Reshaping a minibinder's interface with Bacillus RidA

The starting design is a 94-residue minibinder that lays the face of a beta sheet across a loop and a neighbouring helix of its target, the enamine deaminase RidA from Bacillus. All structures and binding effects described here are computed, not measured.

The target sequence is: MQKKFINPENMPATFGYSHIVEVNNAKRTIYISGQVAINTDGHIVGIGDLATQTRQVFENIKIALKTSELNFNDVVKLTFFLTDISQMAIVRDIRDQYINTNNPPASSALEVNKLIHDELLIEIEAIAVAN

The starting design is: QDLSLYTARVNYNEEGEPRYMLIYRNGELVAEPIIKSRELDEDGNLVLRANFLVYTDKDDKTKYVITRYKATLPADATNEEIIRVILARAAELQ

Predicted structure:
Amino acid sequence: MQKKFINPENMPATFGYSHIVEVNNAKRTIYISGQVAINTDGHIVGIGDLATQTRQVFENIKIALKTSELNFNDVVKLTFFLTDISQMAIVRDIRDQYINTNNPPASSALEVNKLIHDELLIEIEAIAVAN
Amino acid sequence: QDLSLYTARVNYNEEGEPRYMLIYRNGELVAEPIIKSRELDEDGNLVLRANFLVYTDKDDKTKYVITRYKATLPADATNEEIIRVILARAAELQ
């Protein structure tokens, strides 16, 4: 398997993501459902606190990756859904503590009116690849 | 320029090098630089390339520009010296 992280010079400057992640000959592709700030007991954590919710979301993704014997270096795409996109700096700060900052995934980030529960501030879905 | 108005939160890579920063002026987030590369040039100097997300409206954090930056430093530049160069550039962009 070969992964290429490509940022062409004739595309806009990137910021914490790759324009292109090209994958050749992956044996497994893992689709991780959108994770929200709900812990293993089924409780929403970090009500009104985006930083706490973001950490819980990344911890949930970490568990999903580990179940497939993977880590964040294997993530090729992240999609961020926020209820307030003006707070994206908080999310980027925490994301940078989890992802491979030398070879970051491709990413999308967008604002939505509402997630599945009113108290949820962020949802993140992920795609990973492995041999 | 008076850099005493500025503070930074610094995220480091696994090698202990500065990679991503949040830069505040008087407690207000004003810029987010990310270091893209560190390379030695043929003279043995450290060439640092960074992209800066720079907020253009203090009341609307969806308003920003992203600019590229290049600095040349001595090969033995410390983390503190690199952080100071990045912070000085952020102050220039205000």

At the target's loop, binder residues Tyr20, Ile34 and Leu53 gather around target Phe15, while binder Lys36, Asn51 and Arg68 hydrogen-bond to the stretch just before it. At the helix, binder Leu22 rests on target Ala89 and Asp93. Beside it, binder Arg9 and Asn11 engage that same aspartate, and binder Glu32 pairs with target Arg92. Each candidate is compared with the parent sequence, the best design so far.

The first candidate combines L29Y and I34V, and the predicted effect is strongly negative. In the parent, Leu29 only grazes target Ala89, while Ile34 lies against target Phe15. Valine would shorten that reach and tyrosine adds bulk near the helix, but the candidate has no reliable placement in which to check either idea.

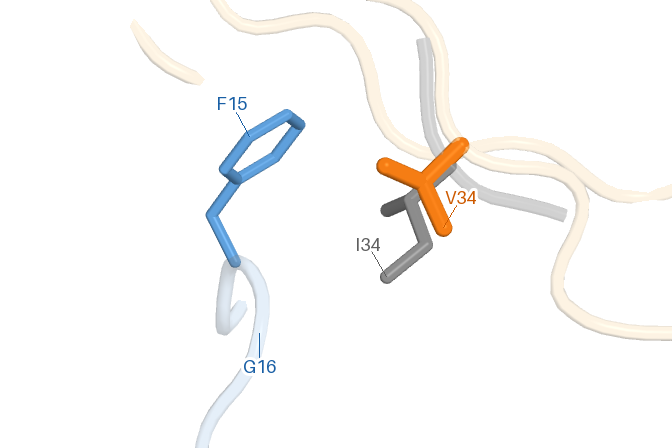
The I34V change near target Phe15 and Gly16, with the old side chain in gray, the new one in orange and target residues in blue. The close-ups each come from a single predicted structure, whose polar contacts are dashed; some don't hold up in repeat predictions, and the text doesn't count them.

M21Y, L22I and K36P together have a strongly negative predicted effect, and the binder's position becomes uncertain. Met21 has no lasting target contact in the parent, but Leu22 sits on the helix and Lys36 hydrogen-bonds to target Thr14. Proline lacks a backbone NH and may disturb the strand, though its share cannot be separated from the others.

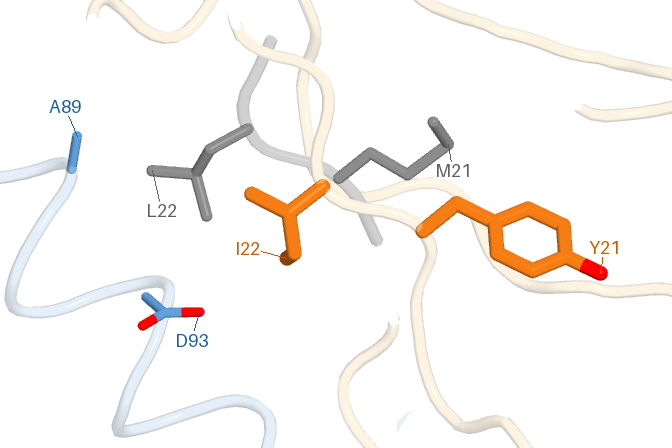
L22I and M21Y, overlaid on the earlier design's pose, with target Ala89 and Asp93.

With L53K alone, the predicted effect is strongly negative. Leu53 presses against target Phe15, and with lysine there no convincing complex forms in the model. The likely cost is putting a charged amine into a hydrophobic cluster.

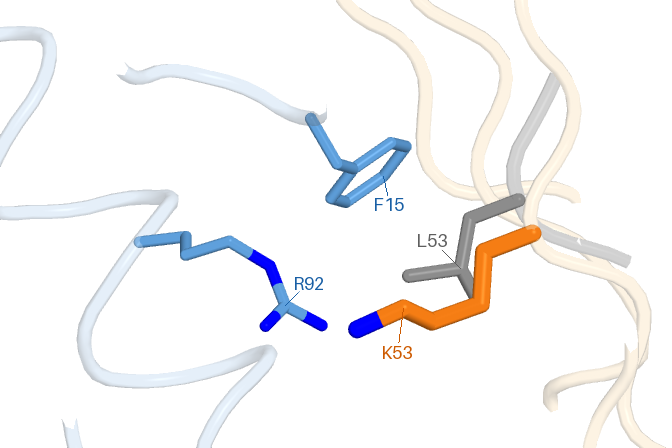
L53K beside target Phe15 and Arg92.

For R9F, the prediction is negative. Arg9 forms a salt bridge with target Asp93, despite lying near the like charge of target Arg55. Phenylalanine removes that possible repulsion but finds no stable partner, which suggests the bridge is worth more than the repulsion costs.

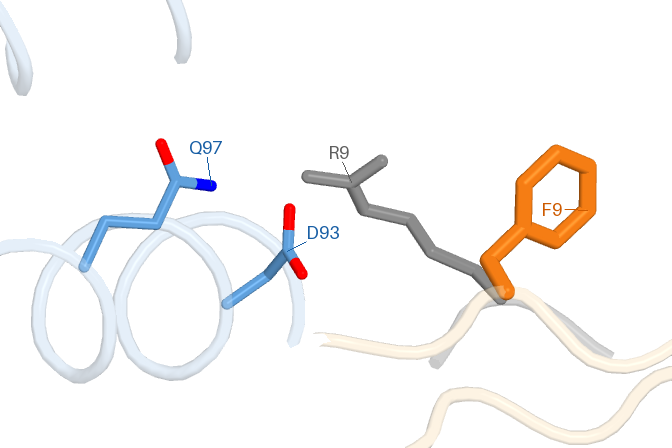
R9F with target Asp93 and Gln97.

The next candidate carries R9K, E14Q and L22F. Its predicted effect is positive, and it becomes the parent sequence. Lys9 keeps the bridge to target Asp93 without the close approach to target Arg55. Gln14 brushes target Asn73 and Asn102, where glutamate had no regular contact, and Phe22 extends the leucine's footprint to target Arg92.

Elsewhere, binder Glu15 gains a hydrogen bond to target Asn102 and binder Asn51 settles against target Ala13 and Phe15, while binder Tyr20 and Glu32 give up some packing. A broad ring may cover the helix better, but no single change can take the credit.

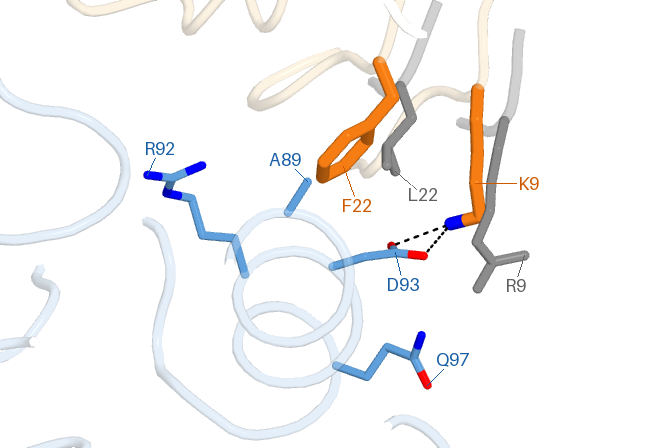
L22F and R9K with target Ala89, Arg92, Asp93 and Gln97.

Introducing N11R, F22Q and R68Y gives a large negative predicted effect. Arg11 turns a hydrogen bond with target Asp93 into a salt bridge, but binder Lys9 stops packing on that residue. Gln22 trades the ring's broad contact for a hydrogen bond to the backbone of target Ala89, and Tyr68 loses the arginine's hold on target Met11 and Ala13. The new polar contacts apparently do not repay these losses.

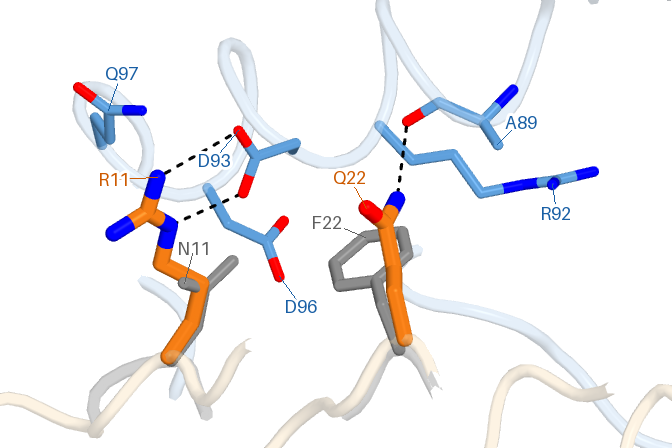
F22Q and N11R with target Ala89, Arg92, Asp93, Asp96 and Gln97.

Y20D paired with R68Y is strongly negative in the prediction, leaving no dependable binding mode. Aspartate replaces a ring that lies on target Phe15 with a short, charged group, and tyrosine replaces the arginine that bonds to the backbone of target Met11. Either could loosen the hold on the loop.

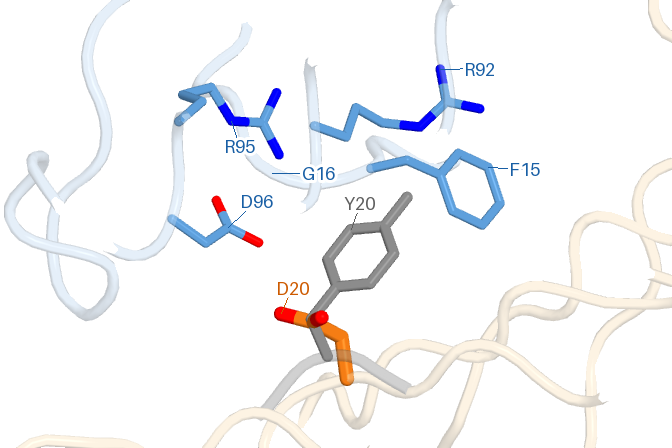
Y20D among target Phe15, Gly16, Arg92, Arg95 and Asp96.

When N11Y, F22Y and F52L come together, the predicted effect is strongly negative. In the parent, Asn11 hydrogen-bonds to target Asp93, Phe22 covers the helix, and Phe52 just reaches target Phe15. The tyrosines might crowd the helix, but the modelled complex is too uncertain to show it.

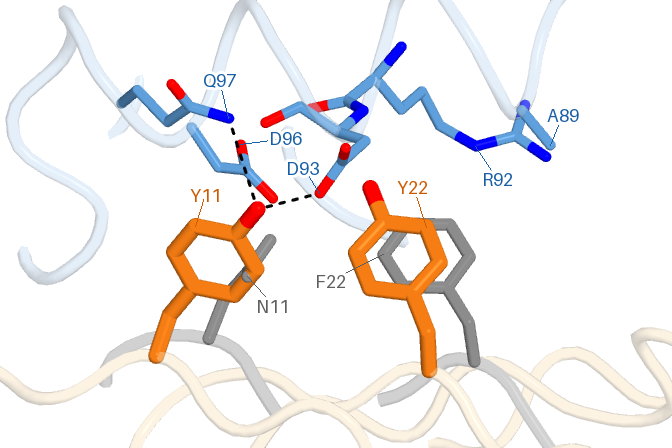
F22Y and N11Y near target Ala89, Arg92, Asp93, Asp96 and Gln97.

K9R, Q14E and F22I restore two starting residues and put isoleucine at position 22, with a negative predicted effect. Arg9 again approaches target Arg55, Glu14 loses the glutamine's light contacts, and Ile22 reaches target Asp93 but no longer Ala89 or Arg92. The contacts gained earlier by binder Glu15 and Asn51 disappear, although binder Arg19 makes new ones with target Asp96 and Thr101. This fits a preference for phenylalanine at 22 without isolating it.

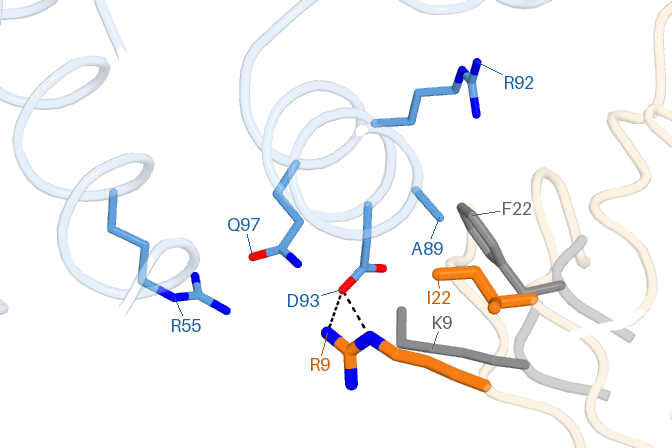
K9R and F22I with target Arg55, Ala89, Arg92, Asp93 and Gln97.

A candidate with I34Q, N51E and T56L has a strongly negative predicted effect. Gln34 still lies on target Phe15, and position 56 has no steady contact before or after. Glu51 keeps only target Ala13, losing the packing on target Phe15 and the backbone hydrogen bond to target Thr14. A carboxylate cannot donate a hydrogen bond as an amide can, which makes N51E a plausible, unproven cause.

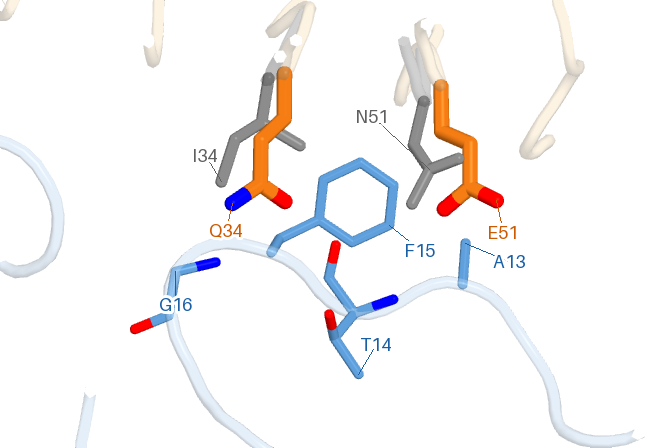
N51E and I34Q along target Ala13, Thr14, Phe15 and Gly16.

The prediction for E32W with F52W is strongly negative, and the binder cannot be placed with confidence. Glu32 normally touches target Ala89 and pairs with target Arg92, while Phe52 sits at the fringe of target Phe15. Tryptophan cannot supply that salt bridge, and the large indoles may also be hard to fit.

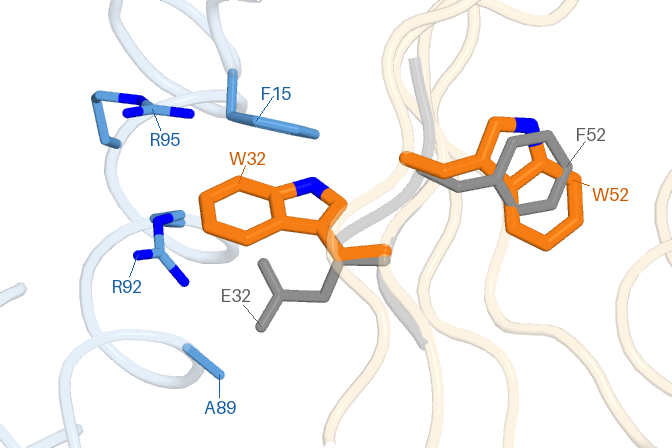
E32W and F52W, overlaid on the earlier design's pose, with target Phe15, Ala89, Arg92 and Arg95.

M21I has an essentially neutral predicted effect, so the parent sequence stands. Neither side chain makes sustained contact with the target, and this hydrophobic exchange seems to be tolerated.

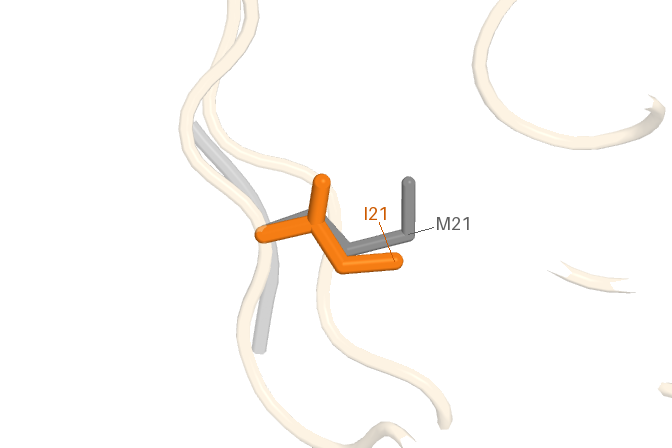
M21I, with no target residue near enough to be drawn.

On its own, K9A gives a negative predicted effect. Alanine has neither the length to pack on target Asp93 nor the charge to pair with it. Taken with R9F, this argues for a long, positively charged side chain here.

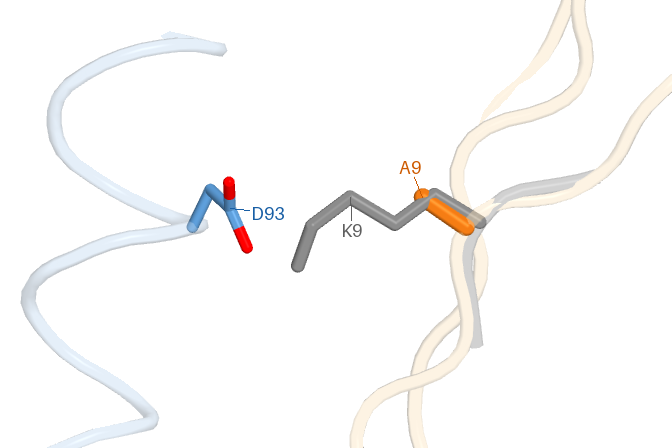
K9A opposite target Asp93.

Next come L5G and K36E, whose predicted effect is positive; both pass into the parent sequence. Position 5 lies in a binder loop, with no persistent target contact in either form. Glu36 gives up the lysine's hydrogen bond to target Thr14 and only skims that residue and target Asn7. These contacts do not explain the gain.

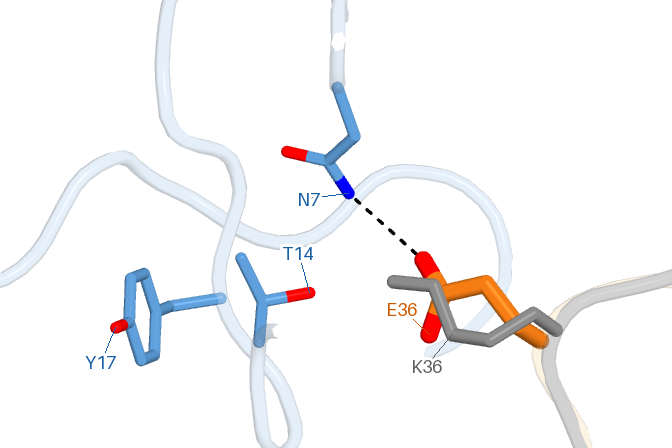
K36E near target Asn7, Thr14 and Tyr17.

With Y55E, the predicted effect is negative. Tyr55 makes only glancing contact with target Ala89 and Arg92, and glutamate loses even that, forming no bridge to the arginine. Binder Phe22 also stops packing on target Arg92, and binder Lys9 and Glu15 lose contacts, so the tyrosine may help seat the surrounding interface.

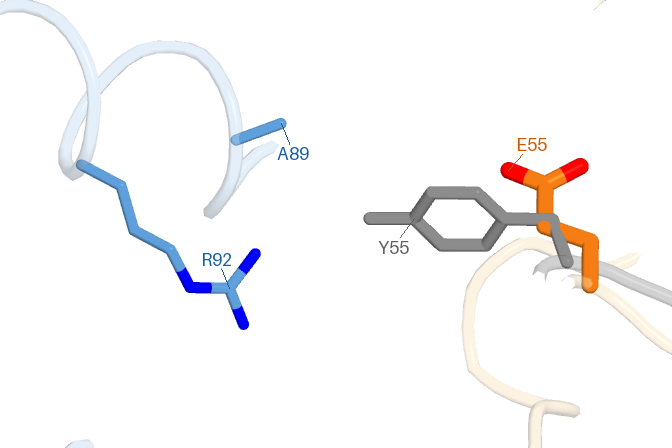
Y55E with target Ala89 and Arg92.

L53G produces a large negative predicted effect. Glycine scarcely reaches target Phe15, on which the leucine packed, and binder Tyr20 and Asn51 lose that ring too. New packing by binder Tyr20 and Glu32 does not compensate. Since lysine also fares badly, this position seems to need both bulk and a nonpolar surface.

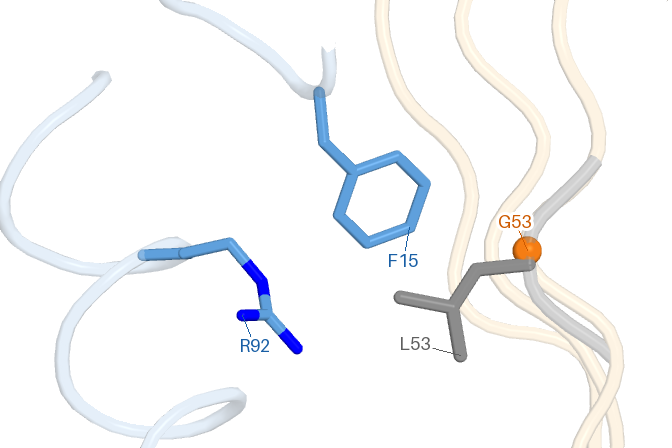
L53G beside target Phe15 and Arg92.

For I34Y, the predicted effect is positive, and the change joins the parent sequence. Isoleucine contacts only target Phe15, whereas tyrosine spreads over target Thr14, Phe15 and Gly16. A flat ring probably suits this stretch, where glycine leaves the backbone accessible. Binder Tyr20 now also meets target Gly16, and binder Asn11 and Asn13 pack on target Asp96 and Asn102, respectively.

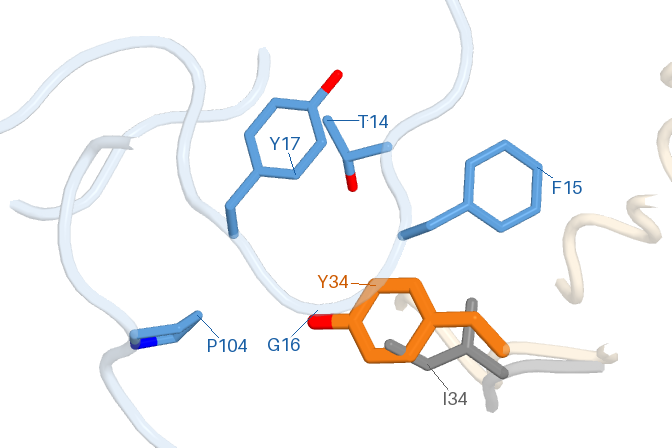
I34Y with target Thr14, Phe15, Gly16, Tyr17 and Pro104.

K9R by itself is about neutral in the prediction, and lysine stays. Both residues pack on target Asp93 and form the salt bridge, and this time arginine shows no close approach to target Arg55. In this background, the charge appears to matter more than which residue carries it.

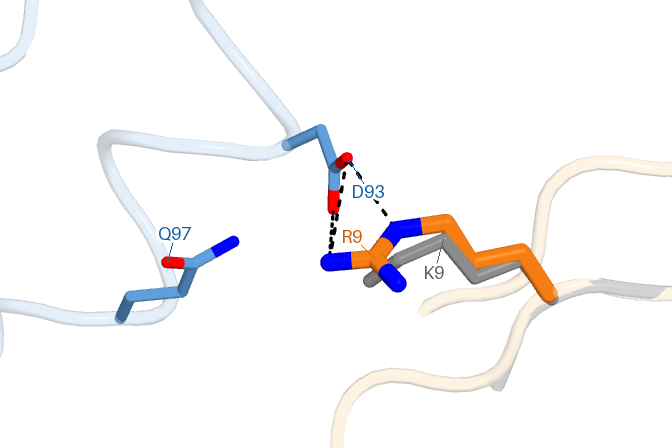
K9R with target Asp93 and Gln97.

The best design carries L5G, R9K, E14Q, L22F, I34Y and K36E. Its predicted effect relative to the start is strongly positive, and its interface is modelled with confidence.

Its sequence is: QDLSGYTAKVNYNQEGEPRYMFIYRNGELVAEPYIESRELDEDGNLVLRANFLVYTDKDDKTKYVITRYKATLPADATNEEIIRVILARAAELQ

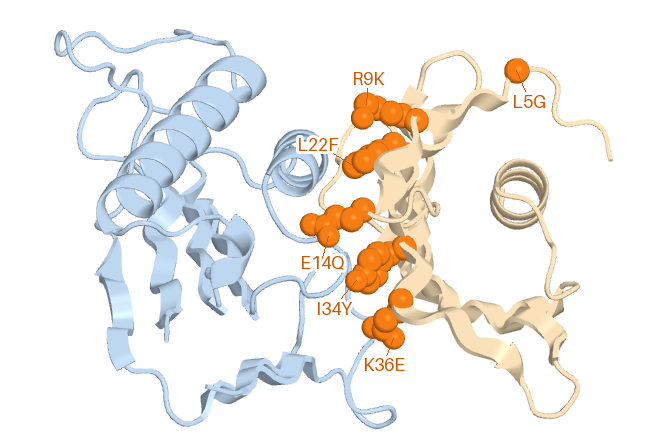
The whole final complex, with the target in pale blue, the binder in pale orange and side chains that differ from the start as orange spheres.

The predictions favor a binder that surrounds target Phe15 with nonpolar and aromatic side chains: leucine at 53 and tyrosine at 34, both supported by single changes, alongside Tyr20. Hydrogen bonds secure the rest of that loop, from binder Arg68 to the backbone of target Met11 and Pro12, and from binder Asn51 and, in the final model, Glu36 to target Thr14.

At the helix, they favor lysine or arginine at binder position 9, opposite target Asp93. Combined changes also point, less directly, to phenylalanine at 22, asparagine at 11, and glutamate at 32 facing target Arg92. They argue against a charge or a cavity at 53, losing the positive charge at 9, and swapping Tyr55 for an acid. Acids at 20 or 51, proline at 36 and tyrosine at 68 also look best avoided, though each appears only together with other changes.